The target is the phosphocarrier protein HPr from Burkholderiaceae.

Target sequence: MATVVYFEVGAVWSQSGAYAARDALVETARRFDSDILLIANGRRGNAKDGMAISSLQVRRGTSAQVLASGPDEEAALRALLPLLQEG

Starting minibinder sequence: NPPAERRPRFEFDPKGITNPAAIFAMARRDFEDELRKYPDDPEMQRYLRQEFARFERRFARFLRRRAQ

The predicted pose of the binder on its target:
Amino acid sequence: MATVVYFEVGAVWSQSGAYAARDALVETARRFDSDILLIANGRRGNAKDGMAISSLQVRRGTSAQVLASGPDEEAALRALLPLLQEG
Amino acid sequence: NPPAERRPRFEFDPKGITNPAAIFAMARRDFEDELRKYPDDPEMQRYLRQEFARFERRFARFLRRRAQ
């Protein structure tokens, strides 16, 4: 149980920059000690695993949630939400 | 009281939302699913219901501001 934030996925995730956006998200997530899950389209993926994130198939307008649990969970969410909502 | 260090919290980020009904439906479904994980813990159930009620009031305020 941790902090859950509901949000809408940004436009970059439906563009040619989607792989770069995924890689930036994963690189950023790996800097935090917290466990971080992205949940969308009935699936969940570890935000520190690029293949897991790709498997969610998020697009612009996807309703999603990010769950962070750990000593730096608030900092992680603050860093990750702008990347998820970019565009 | 639930354990202080791991109490669940429900938040939303209003930035860029184009479909608020979909966001709310997702949160409500997850809340209902979360309640089912604690069938024998009425203290946790009470906490979760209070947290979701807080989320609902904040979401309703968001919807009212958006309509103005």
């Amino acid at each position: 149980m941790a902090t859950v934030v509901y949000f809408e996925v940004g436009a970059v995730w439906s563009q040619s920059g989607a792989y770069a956006a995924r890689d930036a998200l994963v690189e950023t997530a790996r800097r935090f000690d917290s466990d971080i899950l992205l949940i969308a389209n009935g699936r969940r993926g570890n935000a520190k695993d690029g293949m897991a994130i790709s498997s969610l198939q998020v697009r612009r307008g996807t309703s999603a949630q990010v769950l962070a649990s750990g000593p730096d969970e608030e900092a992680a969410l603050r860093a990750l939400l702008p990347l998820l909502q970019e565009g | 009281n639930p354990p202080a260090e791991r109490r669940p919290r429900f938040e939303f980020d209003p930035k860029g939302i184009t479909n608020p009904a979909a966001i709310f439906a997702m949160a409500r479904r997850d809340f209902e699913d979360e309640l089912r994980k604690y069938p024998d813990d009425p203290e946790m159930q009470r906490y979760l219901r209070q947290e979701f009620a807080r989320f609902e009031r904040r979401f309703a305020r968001f919807l009212r501001r958006r309509a103005q």

All structures and outcomes described here are computed predictions, not measurements of binding.

## Trial 1: D13L

The loop mutation D13L leaves predicted affinity about the same as in the starting design. The binder's Asp13 forms a backbone hydrogen bond with target Tyr6 and rests against target Gln85. Leucine keeps these interactions and also reaches target Val5, Phe7 and Leu81. The added nonpolar contact brings no clear benefit, so the starting design remains the running best.

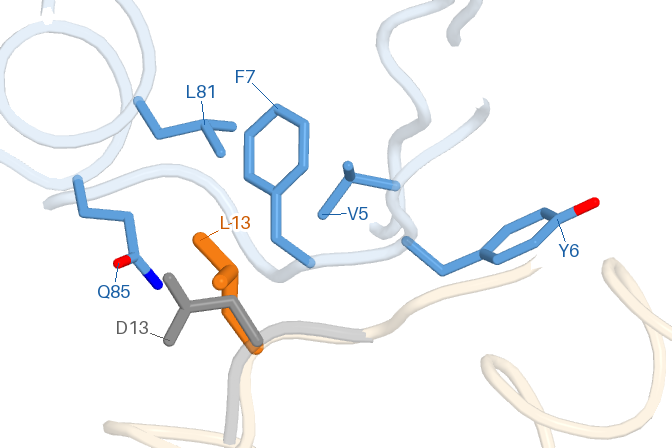
D13L is shown with the old side chain in gray, the new one in orange, and target Val5, Tyr6, Phe7, Leu81 and Gln85 in blue. In every panel, a dashed line is a polar contact in that particular model; the discussion ignores those that don't recur across predictions.

## Trial 2: I23F

I23F, in the binder's first helix, is predicted to destabilize the complex severely. Isoleucine lies against target Phe7 and Ser63, whereas the phenylalanine variant cannot be placed reliably on the target. Both side chains are hydrophobic, which suggests that the larger, rigid ring is the wrong shape for this space.

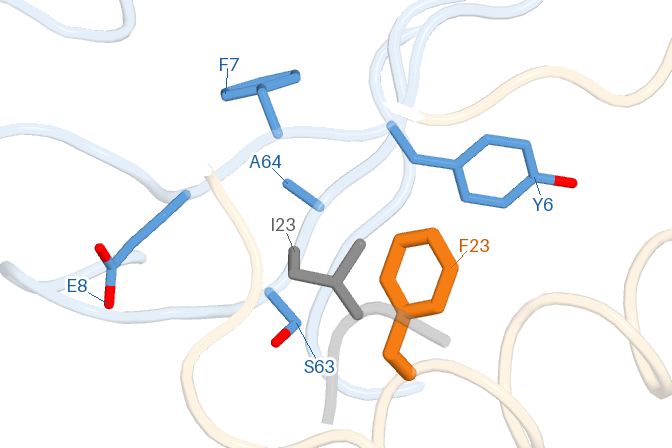
I23F is shown beside target Tyr6, Phe7, Glu8, Ser63 and Ala64.

## Trial 3: A22S

The predicted effect of A22S, also in the first helix, is neutral. Alanine only grazes target Ser63, and the new hydroxyl forms a hydrogen bond with it. That bond may do little more than replace bonds to water, and the mutation is not kept.

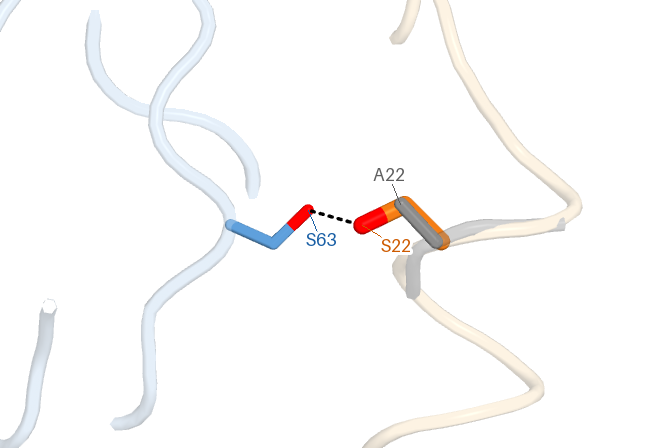
A22S is shown next to target Ser63.

## Trial 4: E11M

With E11M in the binder's strand, predicted affinity increases. Glutamate and methionine both pair with target Val4 and Tyr6 through backbone hydrogen bonds, so the contacts do not explain the gain. One possibility is that an uncharged, largely nonpolar side chain suits the surface near target Val5. The E11M variant becomes the running best.

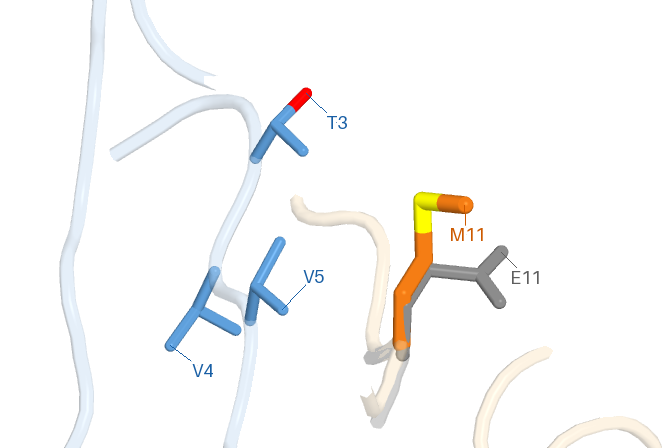
E11M is shown alongside target Thr3, Val4 and Val5.

## Trial 5: F12I and D30A

Combining F12I in the strand with D30A in the first helix gives a far poorer predicted binder. In the running best, binder Phe12 and Asp30 both lie against target Tyr6, and Asp30 also hydrogen-bonds to target Tyr6 and Gln65. The variant has no dependable bound arrangement. Removing aromatic and polar partners of the same tyrosine is a plausible cause, but the two effects cannot be separated.

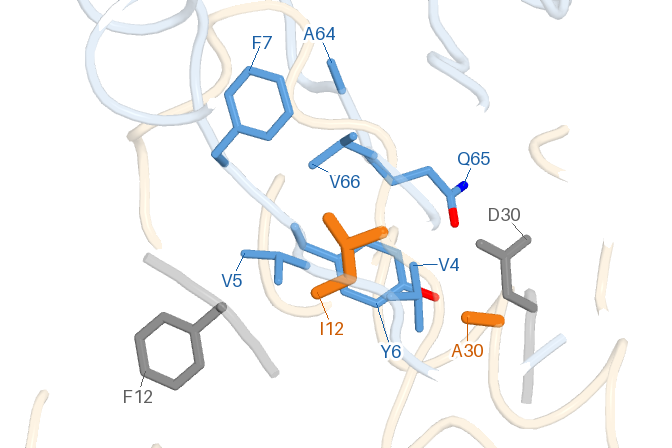
F12I and D30A are overlaid on the earlier pose, near target Val4, Tyr6, Phe7 and Gln65.

## Trial 6: D13A

Predicted affinity decreases sharply with D13A. In the running best, this loop aspartate bonds to the backbone of target Tyr6 and both touches and hydrogen-bonds to target Gln85. Alanine has no polar side chain to offer, but the variant's placement is too uncertain to show whether that accounts for the result. The running best still carries only E11M.

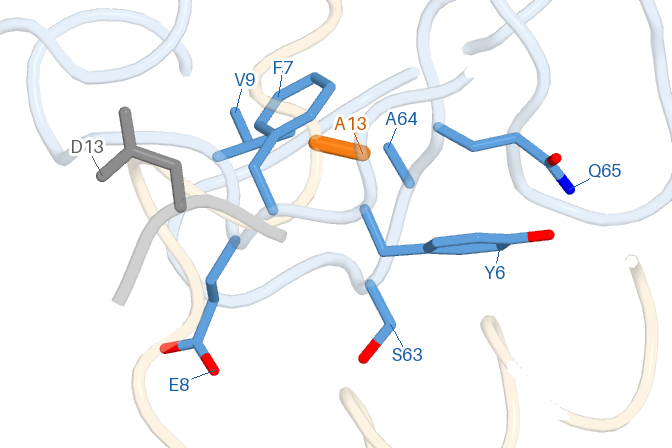
D13A is overlaid on the earlier pose, with target Tyr6, Phe7, Glu8 and Ser63 among the residues drawn.

## Trial 7: R66L

R66L makes no appreciable difference to predicted binding. The position lies near the end of the binder's second helix, where neither arginine nor leucine keeps up contact with the target. A neutral result fits a site away from the interface, and the mutation is not carried forward.

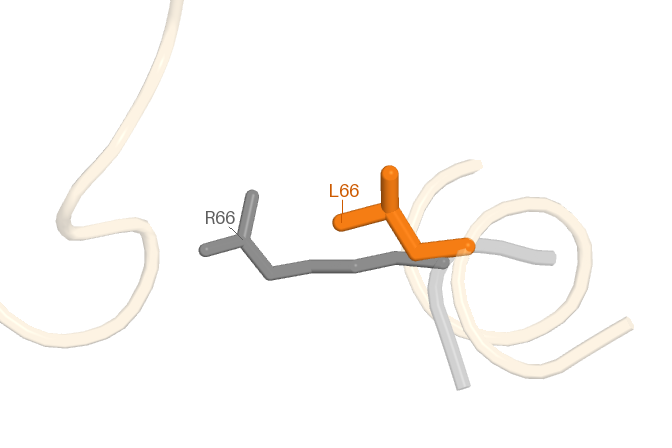
R66L is shown with no target residue close enough to be drawn.

## Trial 8: R7W

The R7W variant, altered in the loop before the strand, is predicted to bind more weakly. Arginine only brushes target Met1 and Ala2, while tryptophan lies across target Thr3, Val5, Glu74, Leu77 and Arg78 and hydrogen-bonds to Glu74. Binder Met11 also gains contact with target Val5. However, binder Arg9 loses its backbone bonds to target Ala2 and Val4 and its salt bridge to target Glu74. The new packing appears not to repay the lost strand and charge pairing.

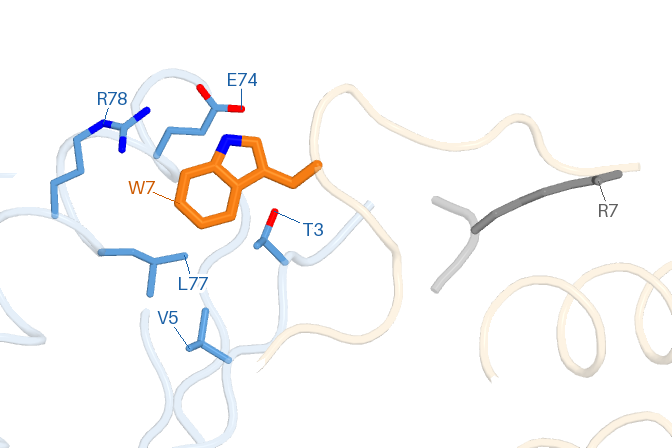
R7W is shown with the old binder overlaid on the new pose, beside target Thr3, Val5, Glu74, Leu77 and Arg78.

## Trial 9: F12D and T18Y

Together, F12D and T18Y have a strongly negative predicted effect. Before the change, binder Phe12 sits against target Tyr6, and binder Thr18, in the loop after the strand, hydrogen-bonds to target Glu8 through backbone and side chain. No reliable complex emerges afterward. A charge in place of the aromatic ring, a bulky ring in place of the compact threonine, or both could be responsible.

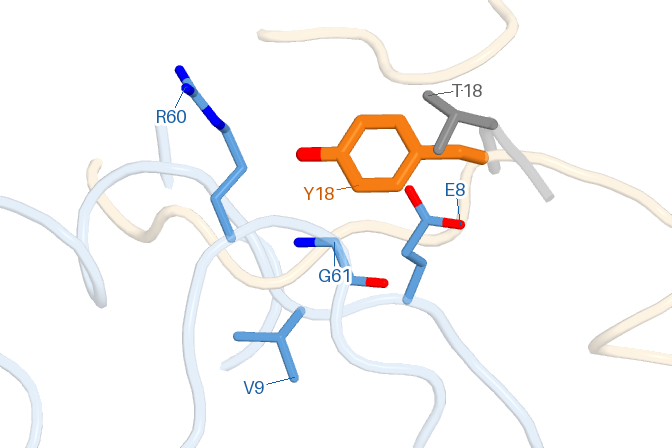
T18Y is overlaid on the earlier pose, near target Glu8, Val9, Arg60 and Gly61.

## Trial 10: P8W

P8W, at the start of the binder's strand, is predicted to destabilize the complex. Proline makes only marginal contact with target Met1 and Ala2, whereas tryptophan meets target Ala2, Val4 and Leu67. Binder Arg7 gains a backbone bond to target Ala2, and binder Arg9 gains contact with target Thr3. These additions do not explain the decline, though the large indole may be awkward to accommodate.

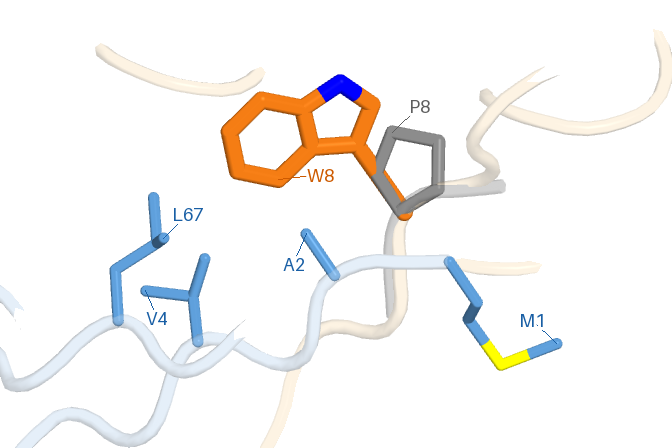
P8W is shown among target Met1, Ala2, Val4 and Leu67.

## Trial 11: D13A and P39A

The variant with the loop mutations D13A and P39A is predicted to bind far more tightly. Binder Ala13 keeps the backbone bond to target Tyr6 but gives up the aspartate's contacts with target Gln85, which now bonds to the backbone of binder Lys15. Binder Ile23 also gains contact with target Tyr6. Binder position 39 has no persistent target contact as either residue.

Because D13A alone is strongly unfavorable in the same background, P39A evidently changes the outcome, perhaps through the binder's own conformation. The contacts do not show how, and its effect without D13A is unknown. Both mutations join E11M in the running best.

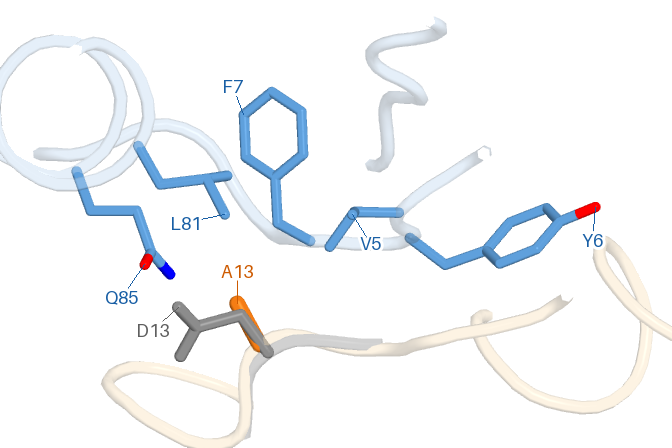
D13A is shown with target Val5, Tyr6, Phe7, Leu81 and Gln85.

## Trial 12: M11S

M11S yields a poorer predicted binder than the new running best. Serine preserves the strand's backbone bonds to target Val4 and Tyr6, but binder Arg9 loses a hydrogen bond to target Thr3, and binder Ile23 loses contact with target Tyr6. Methionine thus outperforms both glutamate and serine, consistent with a preference for a sizeable nonpolar side chain here.

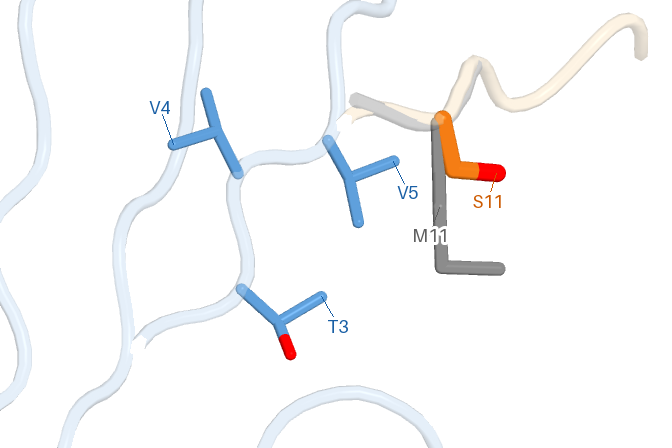
M11S is shown alongside target Thr3, Val4 and Val5.

## Trial 13: R6M

Predicted affinity decreases with R6M, in the binder's N-terminal loop. Arginine touches target Met1, hydrogen-bonds to target Ser69 and forms a salt bridge with target Glu73, while methionine makes no lasting contact. Elsewhere, binder Ala13 gains a backbone bond to target Gln85, and binder Ile23 parts from target Tyr6. The site probably favors arginine's charged, hydrogen-bonding tip, which methionine lacks.

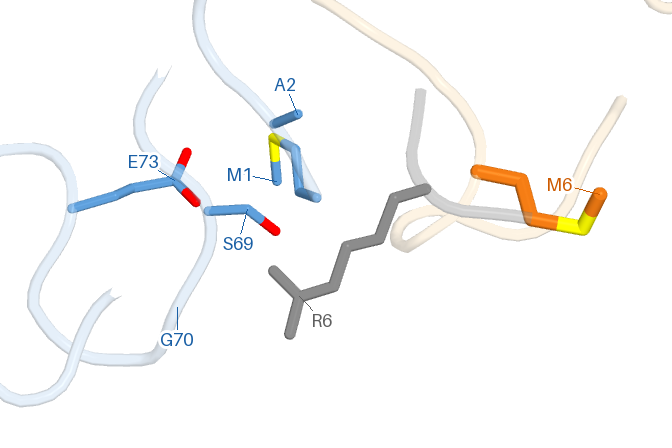
R6M is shown near target Met1, Ala2, Ser69, Gly70 and Glu73.

## Trial 14: R6N and F12W

R6N paired with F12W is predicted to destabilize the complex greatly. Asparagine retains none of the arginine's contacts with target Met1, Ser69 and Glu73, although tryptophan still meets target Tyr6 as phenylalanine does. Binder Arg9 also loses its hydrogen bond to target Thr3 and its salt bridge to target Glu74. Disengagement from these neighboring glutamates may contribute, but neither mutation can be blamed alone.

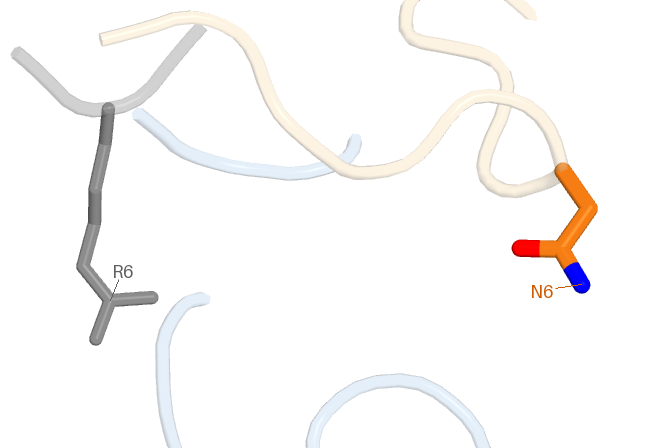
R6N is shown with the old binder overlaid on the new pose and no target residue close enough to be drawn.

## Trial 15: I17R

The predicted effect of I17R, in the loop after the strand, is strongly negative. Isoleucine has only a glancing contact with target Glu8, and the arginine variant finds no well-defined position on the target, despite the prospect of pairing opposite charges. So slight a contact does not explain the loss. The isoleucine may instead help shape the loop that presents binder Thr18 and Asn19 to that glutamate.

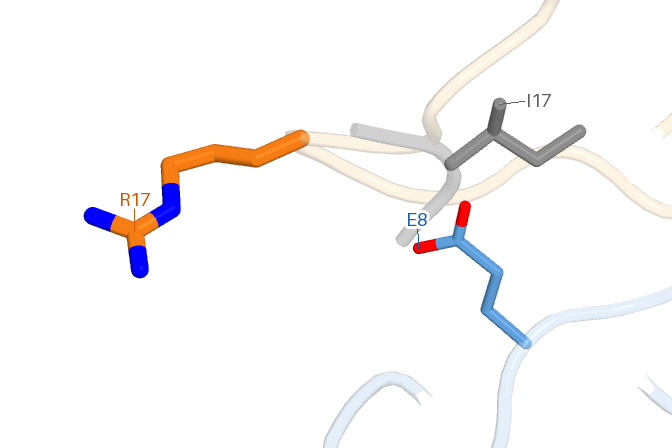
I17R is overlaid on the earlier pose, next to target Glu8.

## Trial 16: F12Y and T18K

With F12Y and T18K, the design is predicted to bind much more weakly. Tyrosine maintains the ring contact with target Tyr6. Lysine keeps the backbone bond to target Glu8 but loses threonine's side-chain bond and forms no salt bridge in its place. Binder Arg6 also loses contact with target Met1. A short hydroxyl side chain may suit the glutamate better than a long, flexible amine, although F12Y could also be responsible.

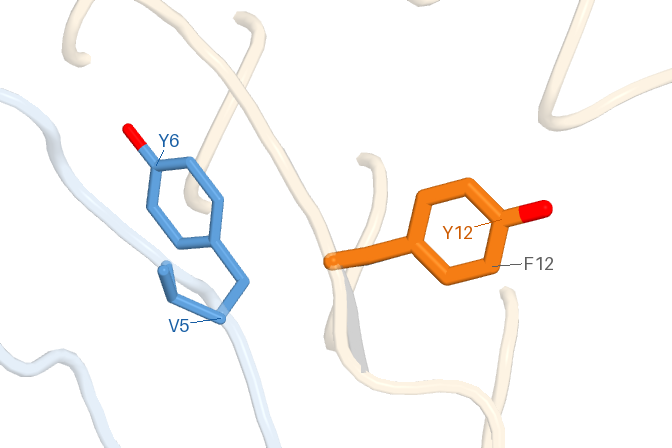
F12Y is shown beside target Val5 and Tyr6.

## Trial 17: P8L

P8L is predicted to stabilize the complex. Where proline scarcely reaches target Ala2, leucine settles against target Ala2, Thr3 and Val4. Binder Ala4 gains a backbone bond with target Met1, and binder Lys15 gains a bond to the backbone of target Gln85, while binder Arg6 loses its contact with Met1. Given the result for tryptophan, a medium-sized aliphatic side chain seems to fit this end of the strand best. P8L is added to the running best.

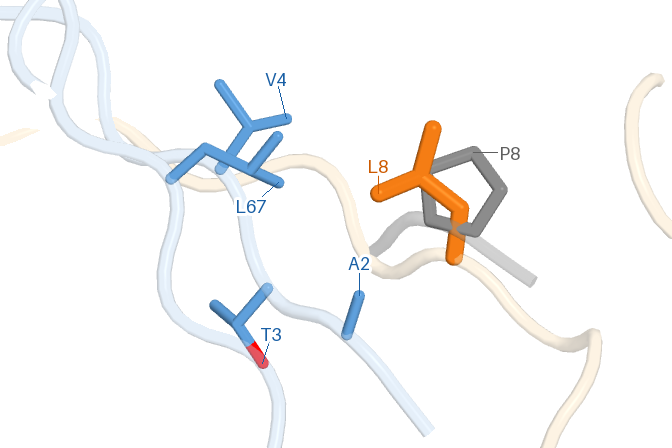
P8L is shown among target Ala2, Thr3, Val4 and Leu67.

## Trial 18: R9T and F12Y

The strand mutations R9T and F12Y produce a much poorer predicted binder. Threonine keeps the backbone bonds to target Ala2 and Val4 but lacks arginine's packing against target Met1 and Thr3 and its salt bridge to target Glu74. The new tyrosine only skims target Val5 and Tyr6, and binder Arg7 loses contact with target Met1. Lost charge pairing and looser aromatic packing are both plausible causes, and neither mutation is kept.

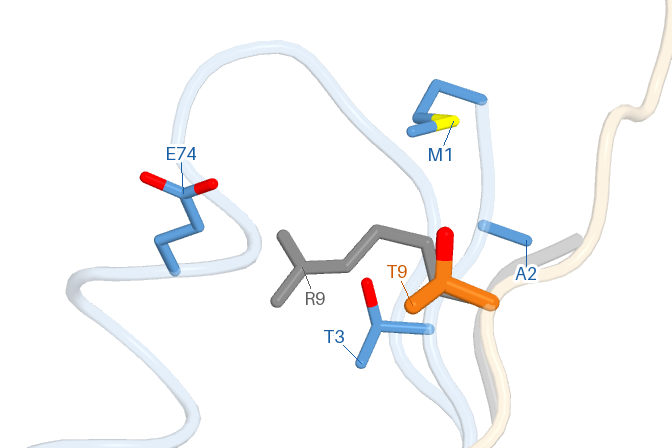
R9T is shown with target Met1, Ala2, Thr3 and Glu74.

## The overall best design

The best design carries P8L, E11M, D13A and P39A. It is predicted to bind far more tightly than the starting design, and its interface is modelled with confidence.

Final sequence: NPPAERRLRFMFAPKGITNPAAIFAMARRDFEDELRKYADDPEMQRYLRQEFARFERRFARFLRRRAQ

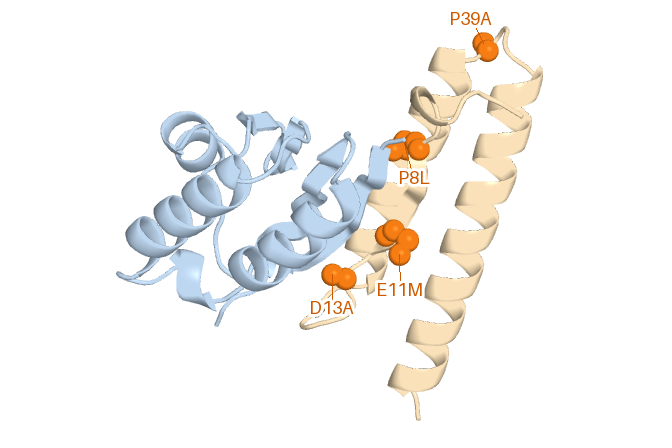
The whole final complex is shown with the target in pale blue, the binder in pale orange, and side chains that differ from the start as orange spheres.

## What the target wants from a binder

The predictions favor a binder strand that pairs with the backbone of target Ala2, Val4 and Tyr6. Along it, they prefer a medium aliphatic residue at position 8 and nonpolar methionine at position 11. Arginine is favored at binder positions 6 and 9, where it can reach target Glu73 and Glu74, respectively.

Target Tyr6 is the center of the modelled interface, surrounded by binder Phe10, Phe12, Ile23, Met26, Ala27 and Phe55 and hydrogen-bonded by binder Asp30. Target Glu8 is held by the binder loop of Ile17, Thr18 and Asn19. Single mutations support keeping isoleucine at binder positions 17 and 23. The case for the binder's aromatic Phe12, hydroxyl-bearing Thr18, basic Arg9 and acidic Asp30 rests on paired mutations, and alanine at position 13 is favored only alongside P39A.

The predictions disfavor large aromatic residues at binder positions 7, 8 and 23, arginine at position 17, and changes that break the strand pairing or salt bridges. Additional contacts do not by themselves make a better predicted binder.